A methionine on one of the target's helices lies at the heart of this site, with nonpolar neighbours around it and acidic residues along the edges. The target is a carboxymuconolactone decarboxylase family protein from Gammaproteobacteria, and the binder is a helical minibinder of 72 residues.

Target sequence: MSDSKSARLAPLPIPEWDDEIMDALGAFPGGLKFVMTQFQSESGDMRGSHVLGIFANYPALAKAFLTFNNHVAANSSLTFRERELLILRTGWLRKCEYEFVQHIVLGKRSGLTEEEIAGIQQGPDAAILQAEDALLVRAADELHKNTDLSDATYLALSEKYNHRQIMDIIGCVGCYTIIAFMANSLRVPMEEGAVPLDDTTRAEMLNQQ

Starting binder: SRQREEFERFLRRARRMYRRFLGGKANEGAFDDFEDELRDLFDENPGLSDEDFAEFILDLYRLLFKFILDAE

This is the structural model for those sequences.
Amino acid sequence: MSDSKSARLAPLPIPEWDDEIMDALGAFPGGLKFVMTQFQSESGDMRGSHVLGIFANYPALAKAFLTFNNHVAANSSLTFRERELLILRTGWLRKCEYEFVQHIVLGKRSGLTEEEIAGIQQGPDAAILQAEDALLVRAADELHKNTDLSDATYLALSEKYNHRQIMDIIGCVGCYTIIAFMANSLRVPMEEGAVPLDDTTRAEMLNQQ
Amino acid sequence: SRQREEFERFLRRARRMYRRFLGGKANEGAFDDFEDELRDLFDENPGLSDEDFAEFILDLYRLLFKFILDAE
């Protein structure tokens, strides 16, 4: 294997994606179609292709997980903005630069400002975060740290969210924890054209606690 | 030749991918026409270096993805 920045498991390149792989990746149709579109047009923006390429190594697992991921990413009872708040905080807490930088882009598309993203990095007590956003960040922190929601947080969530929405909050954090585990453990490289964290921000992520 | 064997393997894979992705919407006649176009491209590009042939295969995947996306 090449260098320390290389994957421990190589993402399968697109010419190795056979019909079984395409069927499995098709469980997340928005992600697959984005990568197919970017590849055929030669756009140079191949974001997401490496994590799909990692999962392509194991179609049965890919299909099972990407079916769930598709619910979280495209069919959730949460707004796109709410999902991105949870995902960004989860990626930060899990020290997963691959996940975090991808979701800076998606978070901005969903209406998050750079100041709000900086607040998510700080945590639920950041002054920039409105109370409702801070509540979601706190939920992500508690699920990460305690594998549970405190009574106070659960009660506060219940004042705004129904049971399906609360289950989607929990599921979103869980889903993106698995992605962070895969990306970190398998050393999934960022795609060319992705913008890495600057050294200061990366140090803050890695040195937290 | 090795390049022809790889091209024929690509075509078999491409048809399976088309069928799986389109399911009941798959049109075998439409794929036959597409395949004929790819065979013409292959015949027009004899004797490529290994590097150029790898790029040719990538171009075939780009054409296949466009064909699949347009059919959807």

Nothing here is measured in a lab: every structure and every outcome is a computed prediction. Each trial makes replacements in the parent sequence, meaning the best binder so far.

## Trial 1: position 13

Q: Binder R13, in helix 1, lies against target D18 and hydrogen-bonds to the backbone of target P15. Is R13I predicted to enhance affinity, reduce it or leave it unchanged?

A: Enhance it. Isoleucine keeps the D18 contact but cannot form the hydrogen bond, and binder R62 loses its salt bridge to target E42. These losses do not explain the gain. R13I joins the parent sequence.

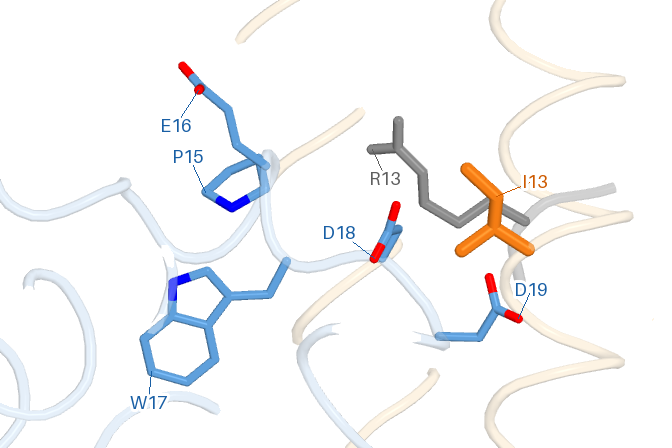
R13I near target P15, D18 and D19, with the old side chain gray, the new one orange and target residues blue. The close-ups each come from a single predicted structure, whose polar contacts are dashed; the text counts only contacts that most of the models share.

## Trial 2: positions 13, 16 and 21

Q: In helix 1, I13 touches target D18, R16 forms a salt bridge with target D19, and F21 rests on target L32, K33 and M36. Is I13A+R16G+F21L likely to strengthen binding?

A: No, it probably weakens it greatly. A13 and G16 only graze D19, and L21 reaches just M36. Smaller side chains presumably cover too little surface, and glycine may loosen the helix. The parent sequence stays.

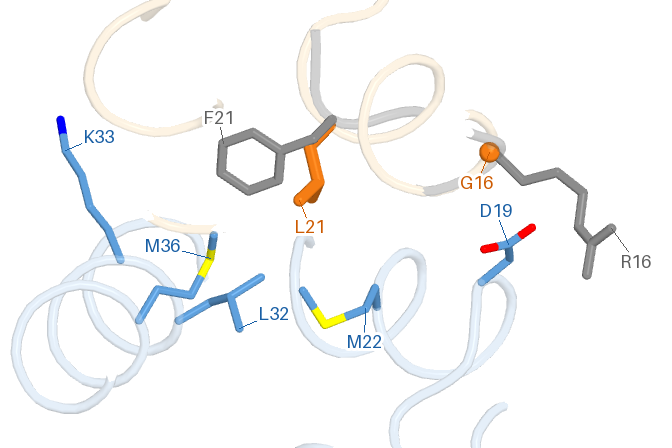
F21L and R16G near target D19, L32, K33 and M36.

## Trial 3: position 20

Q: Binder R20, in helix 1, forms salt bridges with target D19 and D23. Would R20I be expected to disrupt binding?

A: Yes, predicted binding weakens, and R20I is dropped. I20 meets target M22 and G26 instead. Neighbouring contacts rearrange: binder R16 gains a salt bridge to D23, while binder M17 leaves target D18 and D19. This acidic edge may prefer a polar side chain at position 20.

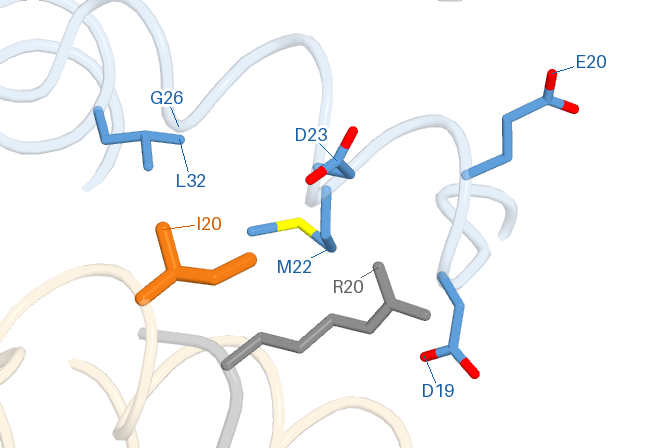
R20I near target D19, M22, D23 and G26.

## Trial 4: position 21

Q: The ring of binder F21 spans target L32, K33 and M36. Does the F21V variant bind less well in the prediction than the parent sequence?

A: Yes, far less well, so F21 stays. Valine touches only M36, and binder I13 and M17 both lose target D18. Valine is nonpolar too, but seems too short to cover this patch.

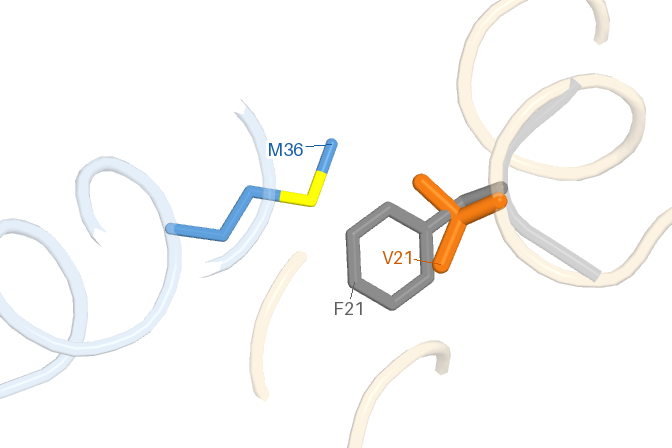
F21V beside target M36, with the old binder laid onto the new pose.

## Trial 5: positions 13, 16 and 62

Q: Binder I13 touches target D18, R16 pairs with target D19, and R62, in helix 3, lies along target F39, Q40 and E42. Does I13L+R16E+R62E bring about stronger predicted binding?

A: No, it weakens sharply, and the variant is discarded. No reliable binding arrangement emerges. The new glutamates may be repelled by D19 and E42, though no replacement is tested alone.

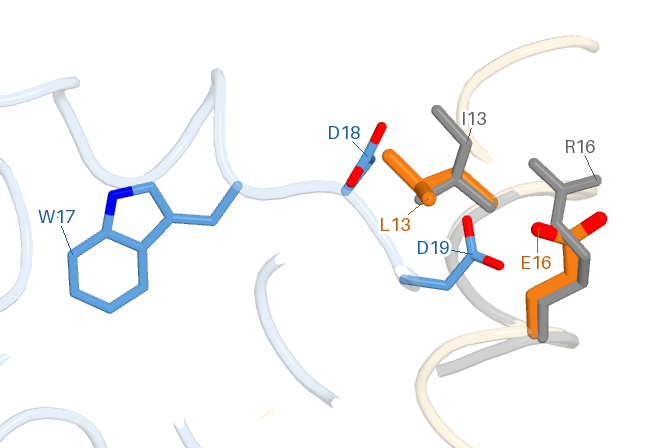
I13L and R16E near target W17, D18 and D19, with the variant laid onto the parent's pose.

## Trial 6: positions 13 and 24

Q: Binder I13 contacts target D18, while G24, in a loop, has no lasting contact. How would you categorise the predicted effect of I13R+G24E on affinity?

A: Affinity-reducing, so neither is kept. R13 regains its hydrogen bond to target P15 and binder R62 its salt bridge to target E42, but binder M17 loses D18. E24 stays clear of the target. As in trial 1, extra polar bonds need not mean a better design.

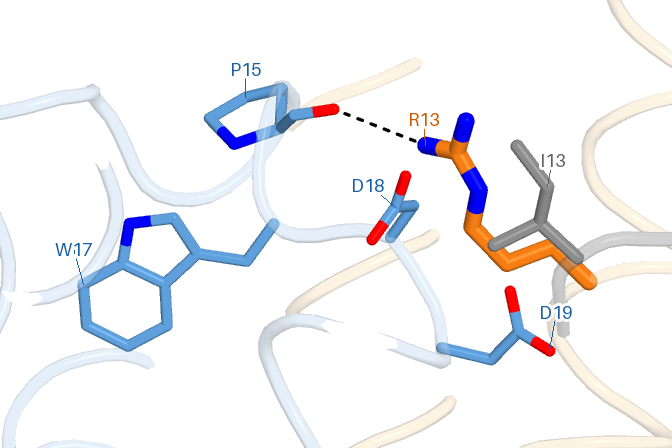
I13R near target P15, W17, D18 and D19.

## Trial 7: position 21

Q: Binder F21 covers target L32, K33 and M36. Is F21H likely to strengthen binding?

A: No, it probably weakens it severely, and F21 remains. The binder cannot be placed with confidence. Histidine keeps a ring, but a smaller, more polar one, which plausibly suits this greasy surface poorly.

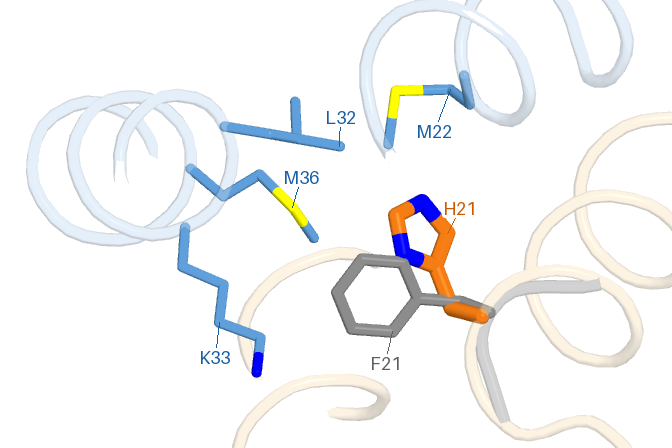
F21H near target M22, L32, K33 and M36, with the variant laid onto the parent's pose.

## Trial 8: positions 13, 17 and 69

Q: Binder I13 touches target D18, M17 touches target D18, D19 and M22, and L69, in helix 3, sits on target M36 and T37. Would I13M+M17Q+L69F disrupt the modelled binding?

A: Yes, badly, and the parent sequence stands. There is no dependable pose to inspect. Glutamine may be too polar beside M22, or phenylalanine too bulky beside M36, but these possibilities cannot be separated.

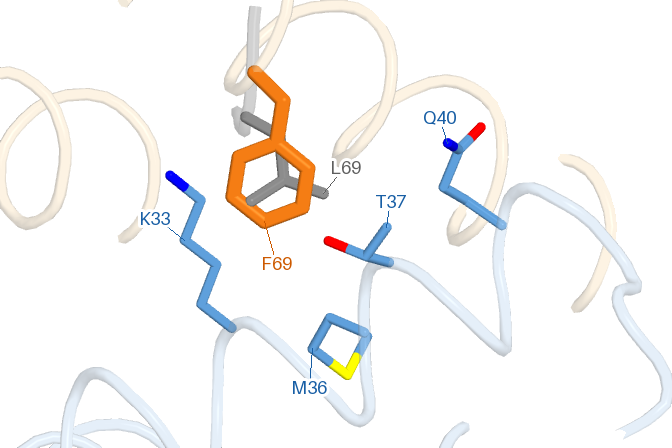
L69F near target K33, M36, T37 and Q40.

## Trial 9: positions 61 and 66

Q: In helix 3, Y61 lies against target P15 and F39 and hydrogen-bonds to the P15 backbone, while K66 touches target Q40. Is the Y61E+K66Q variant predicted to bind less well than the parent sequence?

A: Yes, much less well, and it is set aside. Its position on the target is uncertain. Swapping an aromatic ring for a charge beside proline and phenylalanine is a plausible cause, though K66Q may contribute.

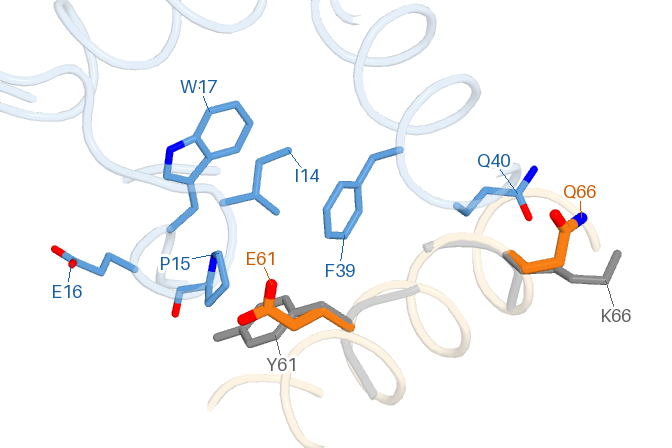
Y61E and K66Q near target P15, F39 and Q40, with the variant laid onto the parent's pose.

## Trial 10: positions 13 and 62

Q: Binder I13 meets target D18, and R62 stretches across target F39, Q40 and E42. Does I13R+R62M give stronger computed binding?

A: No, binding falls steeply, with no trustworthy pose, and neither is kept. Trial 6 also includes I13R and suffers less, hinting that position 62 benefits from a positive charge near E42, although the comparison is imperfect.

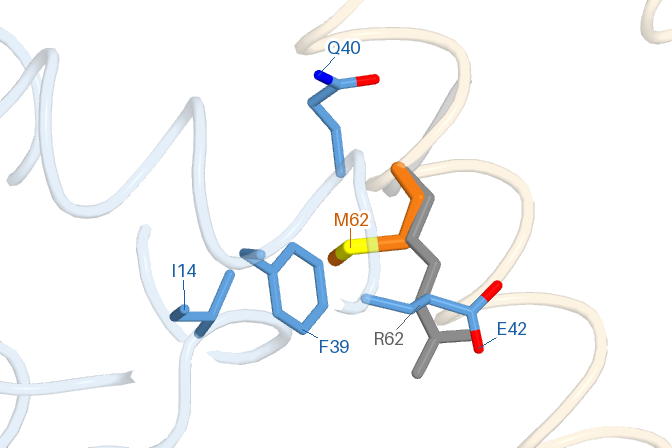
R62M near target F39, Q40 and E42, with the variant laid onto the parent's pose.

## Trial 11: positions 9, 34 and 58

Q: Binder R9 in helix 1 and F34 in helix 2 make no steady contact, while L58 in helix 3 touches target P15. In the prediction, is R9K+F34L+L58Y affinity-enhancing, affinity-reducing or affinity-neutral?

A: Roughly affinity-neutral, so the parent sequence is unchanged. Y58 reaches target F39 as well as P15, and binder R62 gains a hydrogen bond to the F39 backbone. K9 and L34 stay off the target. The added contacts bring no clear net benefit.

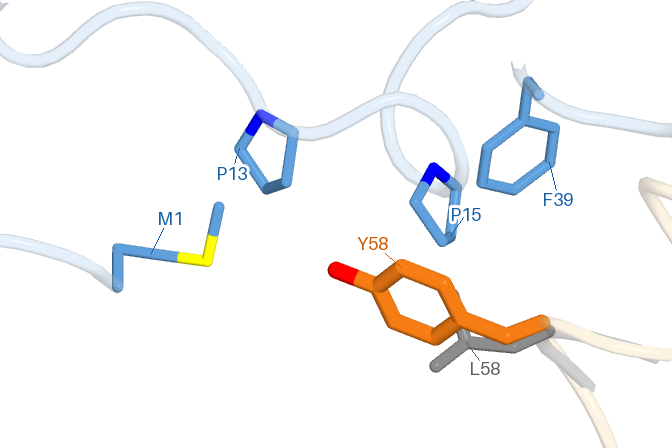
L58Y near target P13, P15 and F39.

## Trial 12: positions 9, 24 and 58

Q: Binder R9 and G24 have no regular target partners, and L58 rests on target P15. Is R9K+G24E+L58Y likely to strengthen binding?

A: Yes, likely, and all three enter the parent sequence. Y58 again spans P15 and F39 of the target, and binder R62 again bonds to the F39 backbone. The difference from trial 11 is gaining E24 and keeping F34. Neither touches the target steadily, so they may act through the binder's own fold.

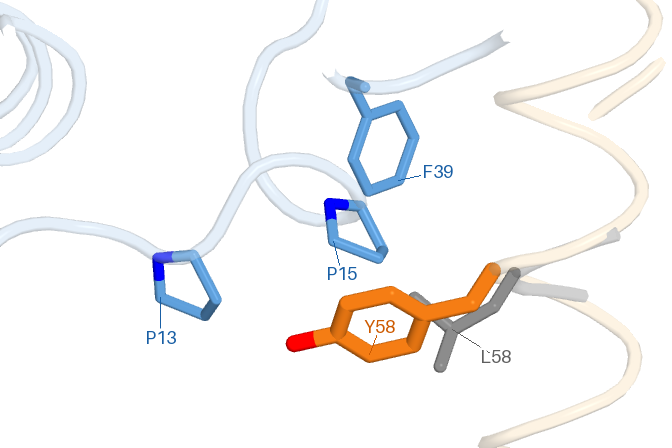
L58Y beside target P13, P15 and F39.

## Trial 13: position 21

Q: Binder F21 now rests on target M22, L32 and M36. Would F21V be expected to disrupt binding in this parent sequence?

A: Yes, heavily, and F21 is retained. Valine hardly reaches M36, the binder shifts, and its I13 and M17 lose their hold around target D18. The large ring appears to help seat helix 1.

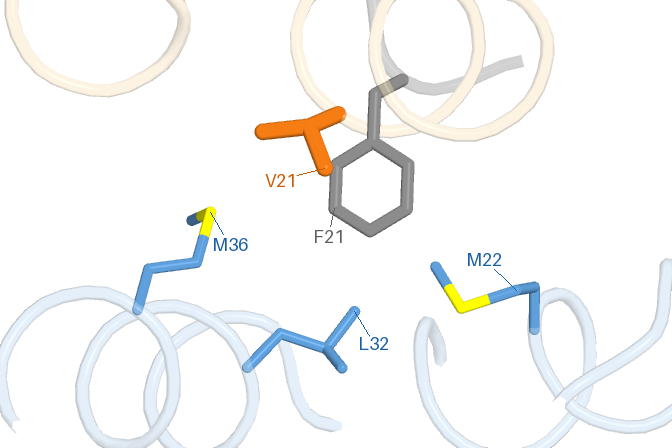
F21V near target M22, L32 and M36.

## Trial 14: positions 20 and 72

Q: Binder R20 forms a salt bridge with target D19, and the terminal E72 forms one with target K33. Does the R20E+E72S variant bind less well in the model?

A: No, it is predicted to bind better, and both are carried forward. E20 touches target M22 and D23, S72 has no steady partner, and binder M17 gains target W17. Yet both salt bridges vanish, and like charges meet: E20 with D23, and binder D59 with target E42. The contacts do not readily explain the gain, and neither replacement can take sole credit.

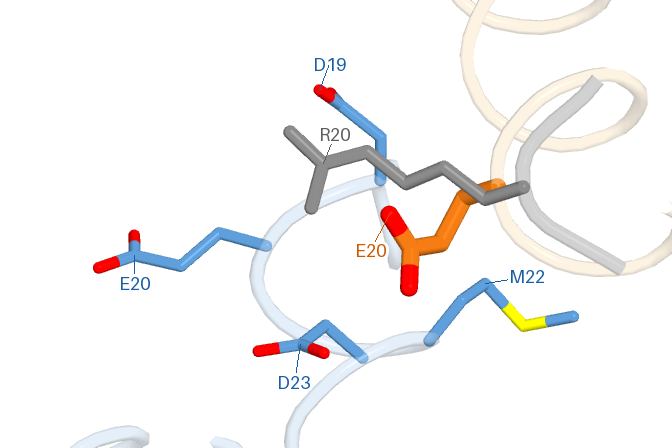
R20E near target D19, M22 and D23.

## Trial 15: position 21

Q: Binder F21 contacts target M22, L32, K33 and M36. Does F21V bring about stronger predicted binding than the updated parent sequence?

A: No, binding weakens drastically, and no credible pose remains. F21 stays. Valine fares poorly in each background tried, which suggests that this patch needs a broad nonpolar side chain.

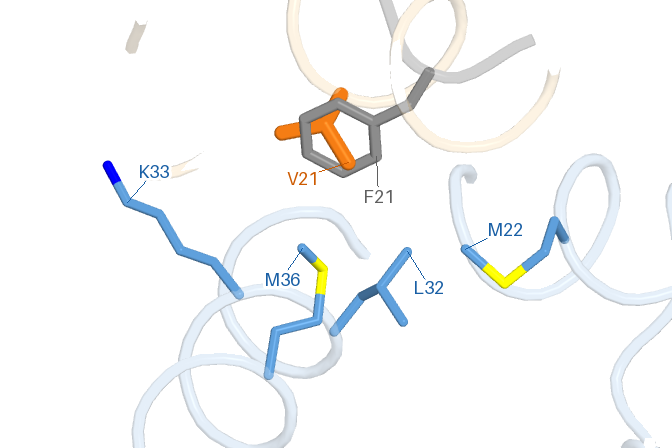
F21V beside target M22, L32, K33 and M36.

## Trial 16: positions 4 and 34

Q: Neither binder R4, in helix 1, nor F34, in helix 2, consistently touches the target. Which category fits the predicted effect of R4E+F34L on affinity?

A: Strongly affinity-reducing, and both are dropped. The binder finds no convincing placement, which direct contacts cannot explain. Its fold or overall charge may be responsible, but F34L is also present in the neutral trial 11, so it cannot simply be blamed.

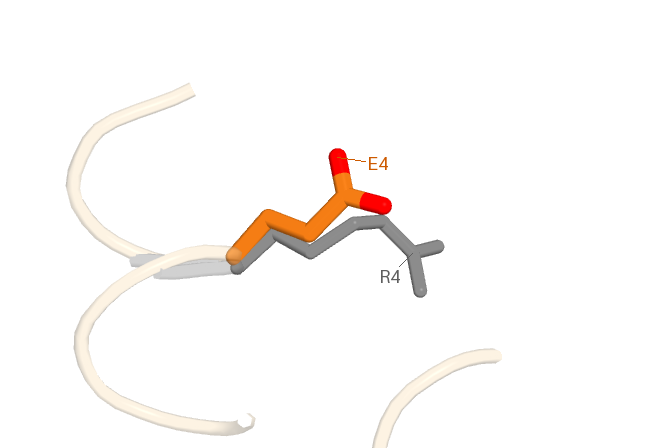
R4E, with the variant laid onto the parent's pose and no target residue close enough to draw.

## What the target wants

The best design comes from trial 14 and carries R9K+R13I+R20E+G24E+L58Y+E72S. It is predicted to bind far better than the start, with a confidently modelled interface.

Final binder: SRQREEFEKFLRIARRMYREFLGEKANEGAFDDFEDELRDLFDENPGLSDEDFAEFIYDLYRLLFKFILDAS

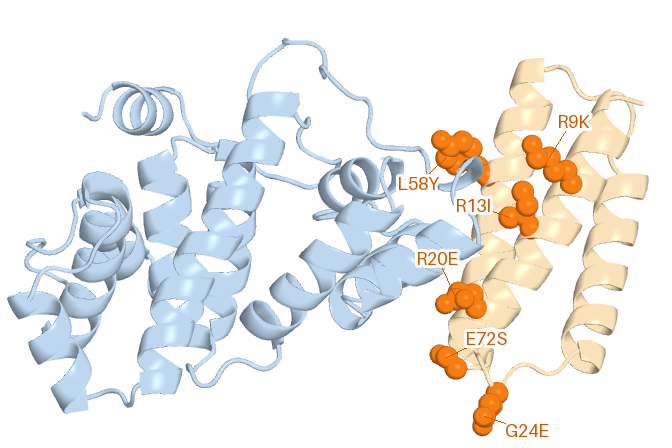
The whole final complex, with the target pale blue, the binder pale orange and side chains that differ from the start as orange spheres.

The predictions favor a large nonpolar ring at binder position 21, covering target M22, L32, K33 and M36. Helix 3 completes the nonpolar face, with Y58 and Y61 on target P15 and F39, and F65, I68 and L69 around M36. Here the support comes from combined replacements or, for F65 and I68, from modelled contacts alone.

At the edges, the predictions favor isoleucine over arginine at binder position 13, and a charged side chain over isoleucine at 20. More tentatively, they favor keeping M17 against target M22, R16 paired with target D19, and R62 along target F39 to E42. They argue against a smaller or more polar residue at 21, against combinations that put acids at 16, 61 or 62, and against assuming that salt bridges always help or that positions outside the interface are free to change.